Substitutions in an antibody against an RNA-binding protein

The starting design is an antibody Fv that sits against a largely helical surface of an RNA-binding protein from an unclassified Candidatus Omnitrophota bacterium. All structures and binding effects described here are computed, not measured.

The target, possibly one domain of the protein: MLDGILRNLGGGKVSQAGILGAVWAKAIGEAGAKHAKPMDIREGVLIVHVDSSSWLHKLTMEKMKILAQIKNELGESQVKDIKLRIGER

The starting design: VH: EVQLVESGAEVKKPGSSVKVSCKASGGTFSSGQLSWVRQAPGQGLEWMGRIRLIVQLARYAQKFQGRVTITADESTSTAYMELSSLRSEDTAVYYCARRFISPSGTAKDYWGQGTTVTVSS VL: QSALTQPASVSGSLGQSVTISCTGTSSDVGRLEYLSWYQQHPGKAPNLMIYDTNRASGVSNRFSGSKSGNTASLTISGLQAEDEADYYCSSDTSSNVRVFGGGTKLTVL

Predicted structure:
């Protein structure tokens, strides 16, 4: 019963956005998730808005590790690269 | 080194259930995916399902929907596949498998040794 | 009946090249998402050879993969006796469920 309920929630298109959010937060940590938010995926590129230069630098240095973790969770063909930009939220 | 070690062979009666374990070592178990694949004697590979470890969310092939449950226990680094309402056609070798993608983008798979499940009619 | 179609068998002589095809027979698998190729020797677990079109770690450069439209190809050049095995393609459906092709038995003559 409970497994079926979780499976249904996890199967919807809304849950795909929730999955990306959970994967992102795991990859960069809860503190980092407050400063960097995944915005969109375009042509396999994950667009992320980062709220400060210091966080932009930190995430740029870890980009390949973060990308590997996202690929390990979502599959290598779903996200090919991450683009980090200063922006709101 | 990364290893996946599965539980031992099982002989089951029709209508019963089997639960195969897959213990991981030498790598992370808090993230990534783990899949279950079976192969009946003389037949091809058949994907059963996978679990995404960060969200603890499983997906199943339609054929097994309602009969299979895949779970994972991070504290013991062990995944489980339970198949219920067993039939003779469920006789197969059951594999667990993981893929790791390095920061350089290179992929490598790790497979368990396989668990033979025999369903005796 | 897999949604990924492979020939049942292919053969080639030592030193030659062979190509094994994998075709997504429906729109659901025709994009060949998360495509993979596996080699399996008798009694052994499958071994990842190609992911998408790239060689997996430790795989000889005699193995190469390509895809175009709804068809993927695994090419093995310079055939050796140990290449005799079963080969499987796999991909995700649009609903993130994975399927395997029916497999191809490669015989090295």
């Amino acid at each position: 019963m409970l497994d079926g309920i979780l499976r249904n929630l996890g199967g919807g298109k809304v849950s795909q956005a929730g999955i990306l959010g959970a994967v992102w937060a795991k990859a960069i940590g809860e503190a980092g998730a407050k400063h960097a938010k995944p915005m969109d995926i375009r042509e396999g590129v994950l667009i992320v808005h980062v709220d400060s230069s210091s966080w932009l630098h930190k995430l740029t240095m870890e980009k390949m590790k973060i990308l590997a973790q996202i690929k390990n969770e979502l599959g290598e063909s779903q996200v090919k690269d991450i683009k980090l930009r200063i922006g709101e939220r | 080194e990364v290893q996946l070690v599965e539980s031992g062979a099982e002989v089951k009666k029709p209508g019963s259930s089997v639960k195969v374990s897959c213990k991981a070592s030498g790598g992370t178990f808090s993230s990534g995916q783990l899949s279950w694949v079976r192969q009946a004697p003389g037949q091809g590979l058949e994907w059963m399902g996978r679990i995404r470890l960060i969200v603890q969310l499983a997906r199943y092939a339609q054929k097994f929907q309602g009969r299979v449950t895949i779970t994972a226990d991070e504290s013991t680094s062990t995944a489980y596949m339970e198949l219920s309402s067993l039939r003779s056609e469920d006789t197969a070798v059951y594999y667990c498998a993981r893929r790791f993608i390095s920061p350089s983008g290179t992929a490598k798979d790790y497979w368990g040794q396989g668990t033979t499940v025999t369903v005796s009619s | 009946q897999s949604a990924l179609t492979q020939p049942a068998s292919v053969s080639g002589s030592l030193g030659q090249s062979v190509t094994i095809s994998c075709t997504g027979t429906s729109s659901d698998v025709g994009r060949l998402e998360y495509l993979s190729w596996y080699q399996q020797h008798p009694g052994k677990a499958p071994n990842l050879m190609i992911y998408d079109t790239n060689r997996a770690s430790g795989v000889s450069n005699r193995f190469s993969g390509s895809k175009s439209g709804n068809t993927a190809s695994l090419t093995i050049s310079g055939l050796q006796a140990e290449d005799e095995a079963d080969y499987y393609c796999s991909s995700d459906t649009s609903s993130n469920v994975r399927v395997f092709g029916g497999g191809t038995k490669l015989t090295v003559l």

Antibody residues are marked HC (heavy chain) or LC (light chain) and numbered sequentially along each chain; unmarked residues belong to the target. In CDR-H2, HC Ile54 rests against Ala22, Val23, Lys26 and Glu73. CDR-H1 hydrogen-bonds to Asn72 and Glu73, while HC Ile101 in CDR-H3 lies across Lys71, Asn72 and Glu76. LC Tyr34 covers Gly75 and Glu76. Each variant is made from the best design so far, called the baseline.

HC Phe100→Ile changes a CDR-H3 residue that only grazes Asn72. What it produces is essentially unaltered predicted binding. Isoleucine is just as peripheral, which probably explains the indifference, and phenylalanine stays.

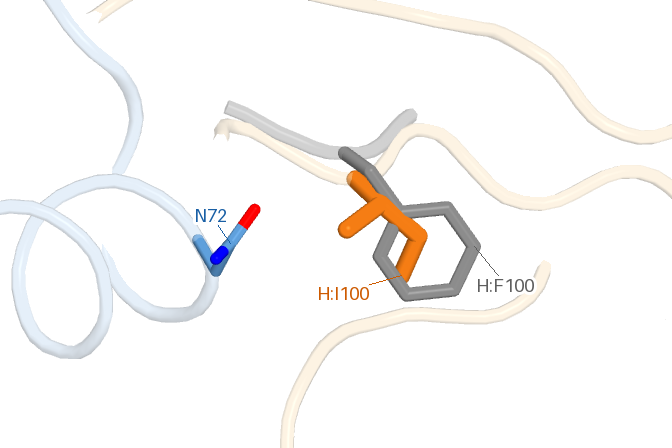
HC Phe100→Ile beside Asn72, with the old side chain gray, the new one orange and the target's residues blue. In every panel, a dashed line is a polar contact in that particular model; some don't hold up in repeat predictions, and the text doesn't count them.

The next variant combines HC Arg99→Lys, LC Ser95→Asn and LC Asn96→Asp. The arginine brushes Asn72 and Glu76, and neither CDR-L3 residue has a lasting contact. Set against the baseline, its predicted binding is superior. The pose shifts, HC Lys99 forms a salt bridge with Glu76, LC Asp96 just reaches Gln78, and LC Asn95 stays free. The charge pair is a plausible cause, though it is not tested alone. All three substitutions are carried forward.

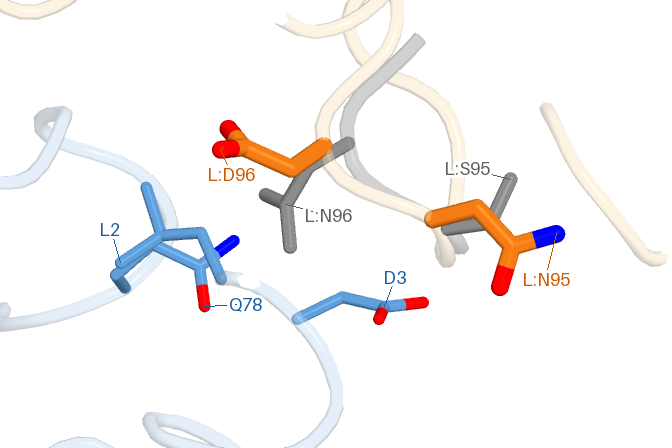
LC Asn96→Asp and LC Ser95→Asn with Leu2, Asp3 and Gln78, the old binder laid onto the new pose.

HC Ile54→Leu alters a side chain now lying against Ala22, Lys26 and Glu73. Predicted binding improves over the baseline. Leucine trades Ala22 for Val23 and keeps the other partners, so branching farther from the backbone may fit this helical surface better. It is kept.

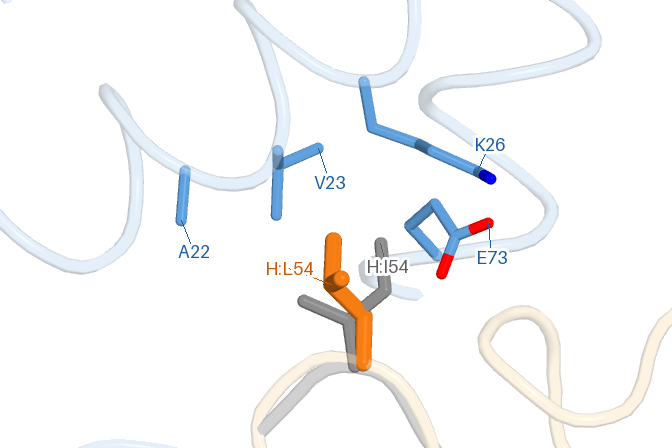
HC Ile54→Leu among Ala22, Val23, Lys26 and Glu73.

HC Val55→Leu, HC Leu57→Met and LC Asp92→Glu come together. The valine scarcely reaches Ile19 and Val23, the leucine rests on Ile5 and Leu9, and the aspartate hydrogen-bonds to Ser77. This variant is predicted to be a stronger binder than the baseline. HC Leu55 now settles onto Ile19 and Val23, while HC Met57 keeps Ile5 and Leu9. LC Glu92 lies against the like-charged Glu76, which gains a salt bridge from LC Arg98. Fuller hydrophobic packing and the new bridge may both contribute, and all three substitutions join the baseline.

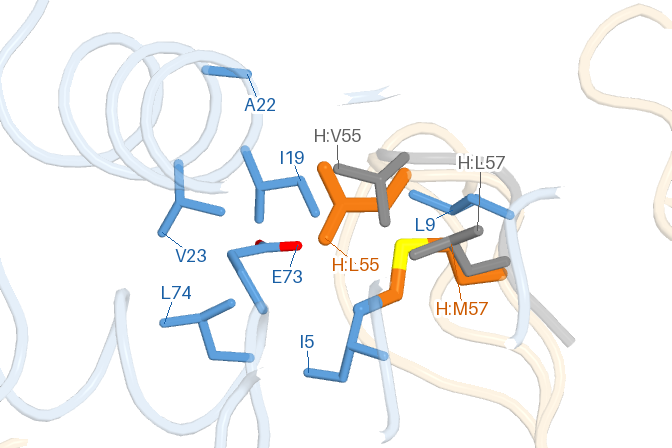
HC Leu57→Met and HC Val55→Leu with Ile5, Leu9, Ile19, Val23 and nearby target residues.

HC Ile101→Leu changes the residue that spans Lys71, Asn72 and Glu76 and bonds to Asn72 through its backbone. The leucine form is predicted to perform far worse than the baseline. It keeps the backbone bond and Lys71, but its packing moves from Asn72 and Glu76 to Ala68. Since the two residues are isomers, shape seems decisive. Isoleucine stays.

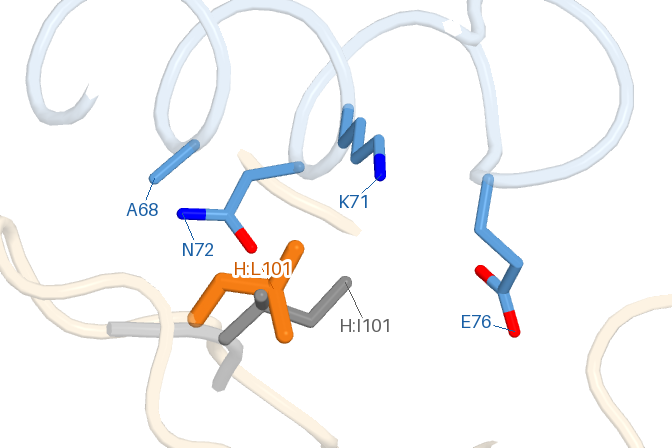
HC Ile101→Leu with Ala68, Lys71, Asn72 and Glu76.

HC Phe100→Ile returns alongside LC Glu33→Thr and LC Val97→Leu. The phenylalanine grazes Asn72, the glutamate forms a salt bridge with Lys80, and the valine has no stable contact. With these substitutions, the antibody is expected to bind far less avidly, and they are dropped. LC Thr33 touches Ser77 instead of Lys80, while the other positions remain peripheral. As the HC substitution is neutral in the starting design, the lost salt bridge is the likeliest cause.

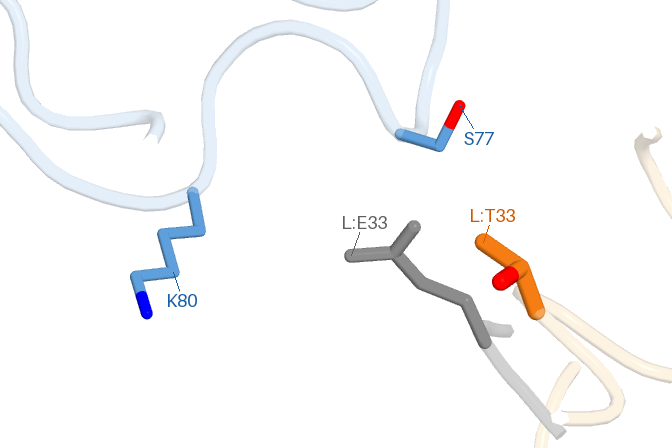
LC Glu33→Thr with Ser77 and Lys80.

LC Ser94→Trp enlarges a residue whose backbone hydrogen-bonds to Gln78. The computed result is binding much as before. Tryptophan preserves that bond and reaches Arg7, but HC Leu55 leaves Ile19, so gains and losses may cancel. The baseline stands.

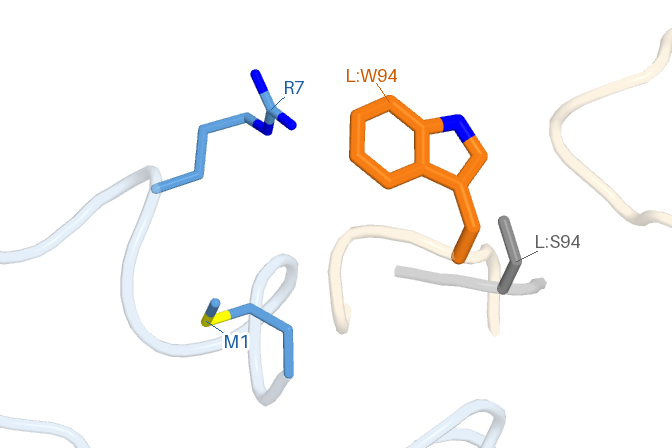
LC Ser94→Trp with Met1 and Arg7.

LC Tyr34→Lys replaces a CDR-L1 side chain that now hydrogen-bonds to Lys71 and lies against Glu76. Compared with the baseline, its modelled binding is inferior. Lysine touches Glu76 and Ser77, but puts a positive charge near Lys71 in place of the hydrogen bond. Repulsion and loss of the ring may both matter, and tyrosine stays.

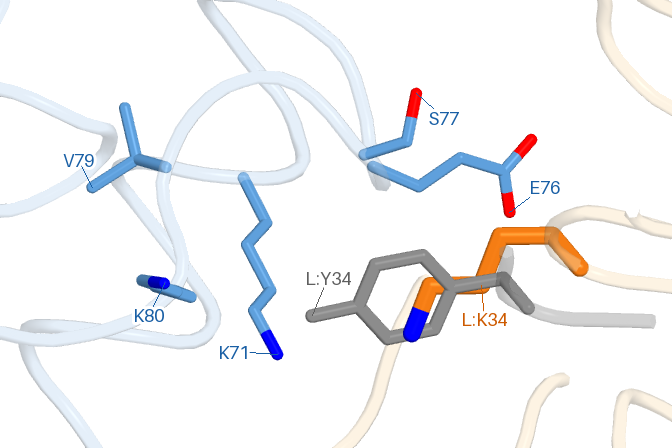
LC Tyr34→Lys with Lys71, Glu76, Ser77, Val79 and Lys80.

Another variant joins HC Leu54→Val, LC Arg31→Ser and LC Tyr34→Phe. The leucine contacts Val23, Lys26 and Glu73, the arginine sits near the like-charged Lys80, and the tyrosine engages Lys71 and Glu76. Predicted binding holds steady. HC Val54 loses Val23 but gains a backbone bond to Glu73, LC Ser31 stands clear of the target, and LC Phe34 covers Glu76 and Ser77 without bonding to Lys71. Relief of repulsion may offset the losses. The baseline is unchanged.

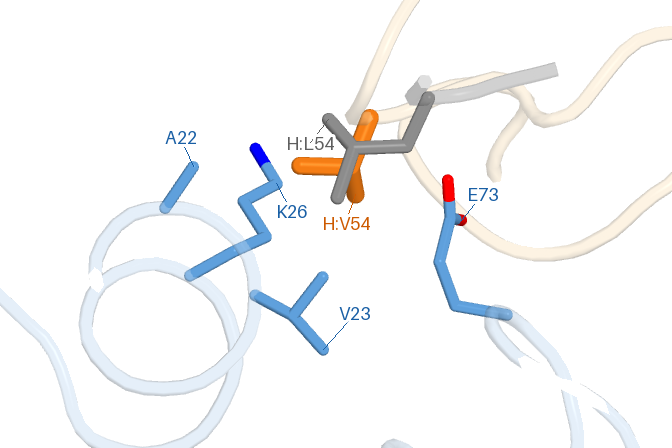
HC Leu54→Val among Ala22, Val23, Lys26 and Glu73.

HC Arg59→Leu, HC Ser102→Val and LC Tyr34→Gln replace an arginine lying on Gly4 and Asn8, a serine skimming Ala68, and the tyrosine at Lys71 and Glu76. The variant is computed to be a weaker binder than the baseline and is set aside. HC Leu59 retains only Asn8, LC Gln34 retains only Glu76, and HC Val102 remains marginal. Either diminished contact could be responsible.

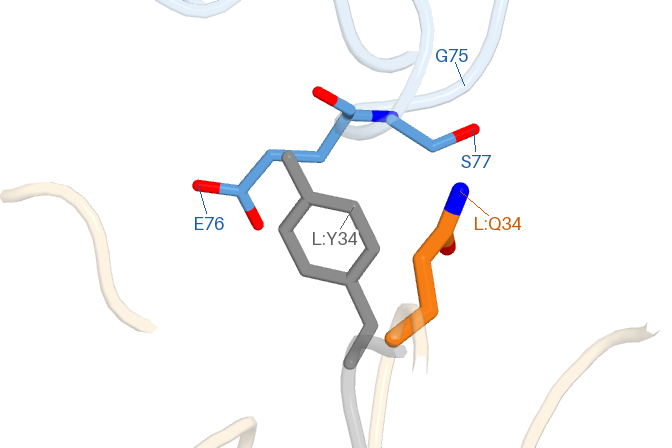
LC Tyr34→Gln with Gly75, Glu76 and Ser77, the old binder laid onto the new pose.

LC Tyr34→Asn changes that same partner of Lys71 and Glu76 on its own. In the prediction, this form performs worse than the baseline. Asparagine bonds to the backbone of Ser77 but gives up both former contacts, suggesting that a small polar group cannot stand in for the ring. It is not kept.

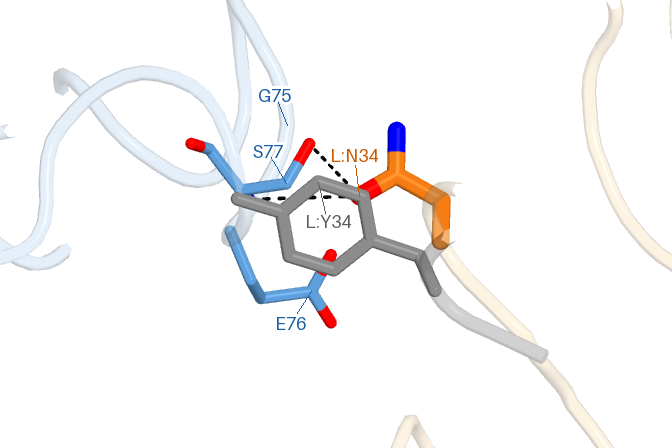
LC Tyr34→Asn with Gly75, Glu76 and Ser77, the old binder laid onto the new pose.

HC Leu55→Phe, HC Arg59→Ser and LC Ser94→Ile alter, respectively, the packing on Ile19 and Val23, the packing on Gly4 and Asn8, and the backbone bond to Gln78. With them, the antibody is expected to bind less avidly. The pose shifts, and HC Phe55 extends to Ala22 and Glu73, but HC Ser59 has only a hydrogen bond to Asn8 and LC Ile94 disengages. HC Ile101 also leaves Glu76. The ring's wider reach apparently fails to repay these losses, and the baseline stands.

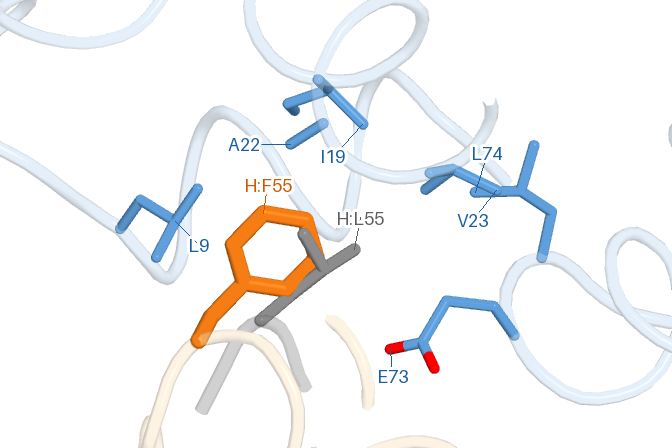
HC Leu55→Phe with Leu9, Ile19, Ala22, Val23, Glu73 and Leu74.

HC Met57→Tyr, HC Ala58→Tyr and LC Glu92→Arg are made together. The methionine covers Ile5 and Leu9, the alanine's backbone bonds to Asn8, and the glutamate adjoins Glu76. What they produce is far weaker predicted binding. HC Tyr57 touches only Asn8, and neither HC Tyr58 nor LC Arg92 holds a contact, so the charge reversal yields no bridge to Glu76. Adjacent rings may be too bulky for the target's first helix. None is retained.

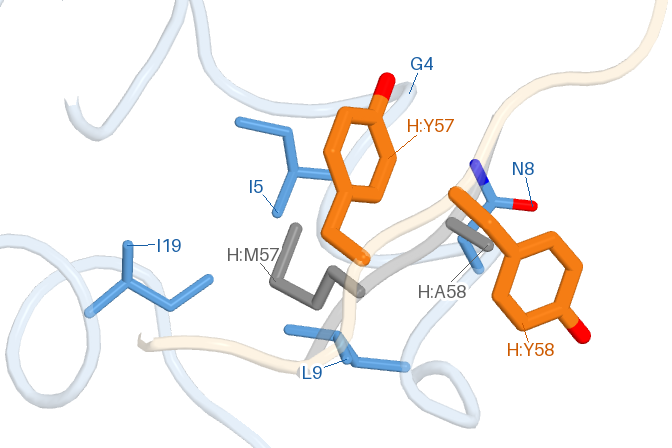
HC Met57→Tyr and HC Ala58→Tyr with Gly4, Ile5, Asn8, Leu9 and Ile19.

HC Arg52→Tyr accompanies HC Arg59→Gln and LC Asn95→Ala. HC Arg52 bonds to the backbone of Asn72 and rests on Leu74, HC Arg59 covers Gly4 and Asn8, and LC Asn95 brushes Gln78. Against the baseline, predicted binding proves inferior. HC Tyr52 spreads over Ile5, Glu73, Leu74 and Gly75, HC Gln59 moves to Ile5, and LC Ala95 skims Gly4. Meanwhile, HC Ile101 loses its packing against Asn72 and LC Tyr51 its bond to Glu76, which may outweigh the gains. The variant is dropped.

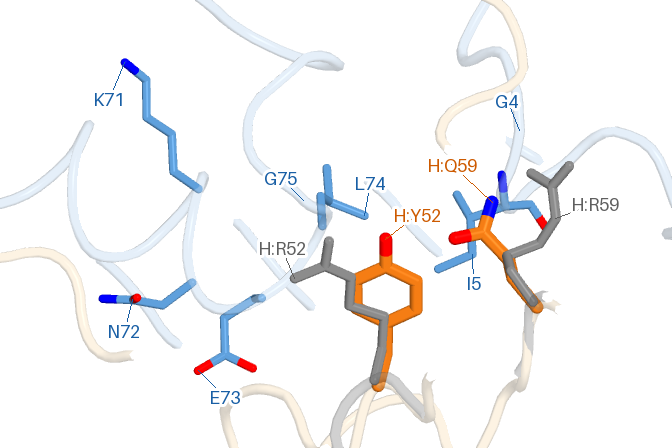
HC Arg52→Tyr and HC Arg59→Gln with Gly4, Ile5 and the stretch from Lys71 to Gly75.

HC Leu54→Ile restores the original residue where leucine touches Val23, Lys26 and Glu73. Predicted binding deteriorates sharply versus the baseline. Isoleucine loses Val23, and neighboring CDR-H2 contacts with Asn72, Asn8 and Gly4 lapse. Leucine is retained, in agreement with the earlier gain. The neutral variant containing HC Val54 shares most of these losses, however, so the contacts do not fully explain the size of the drop.

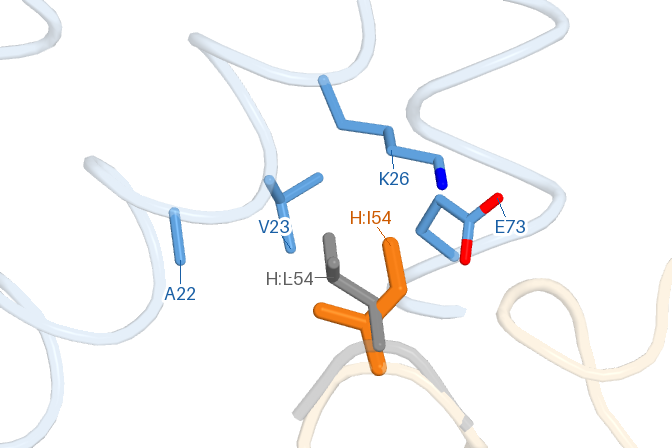
HC Leu54→Ile among Ala22, Val23, Lys26 and Glu73.

The best design therefore carries HC Leu54, Leu55, Met57 and Lys99 on its heavy chain, together with LC Glu92, LC Asn95 and LC Asp96. It is predicted to bind far better than the start, with moderate confidence in the modelled interface.

Its sequence: VH: EVQLVESGAEVKKPGSSVKVSCKASGGTFSSGQLSWVRQAPGQGLEWMGRIRLLLQMARYAQKFQGRVTITADESTSTAYMELSSLRSEDTAVYYCARKFISPSGTAKDYWGQGTTVTVSS VL: QSALTQPASVSGSLGQSVTISCTGTSSDVGRLEYLSWYQQHPGKAPNLMIYDTNRASGVSNRFSGSKSGNTASLTISGLQAEDEADYYCSSETSNDVRVFGGGTKLTVL

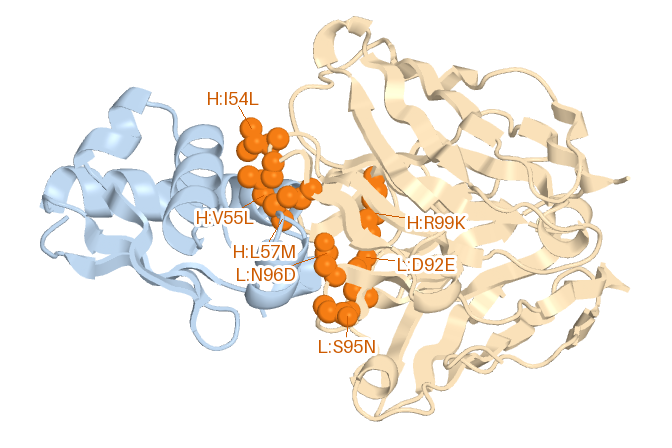
The final complex, with the target pale blue, the binder pale orange and the side chains that differ from the start as orange spheres.

On this target, the predictions favor aliphatic side chains of particular shapes, most clearly leucine at HC 54 against Val23, Lys26 and Glu73, and isoleucine at HC 101 across Lys71, Asn72 and Glu76. They also favor an aromatic ring at LC 34 over Glu76. Evidence from combined substitutions supports HC Leu55 and HC Met57 on the hydrophobic patch of Ile5, Leu9, Ile19 and Val23, arginines at HC 52 and HC 59, and salt bridges from HC Lys99 to Glu76 and from LC Glu33 to Lys80. The predictions argue against interchanging leucine and isoleucine at HC 54 or HC 101, against nonaromatic polar residues at LC 34 and, more tentatively, against crowding CDR-H2 with aromatic rings.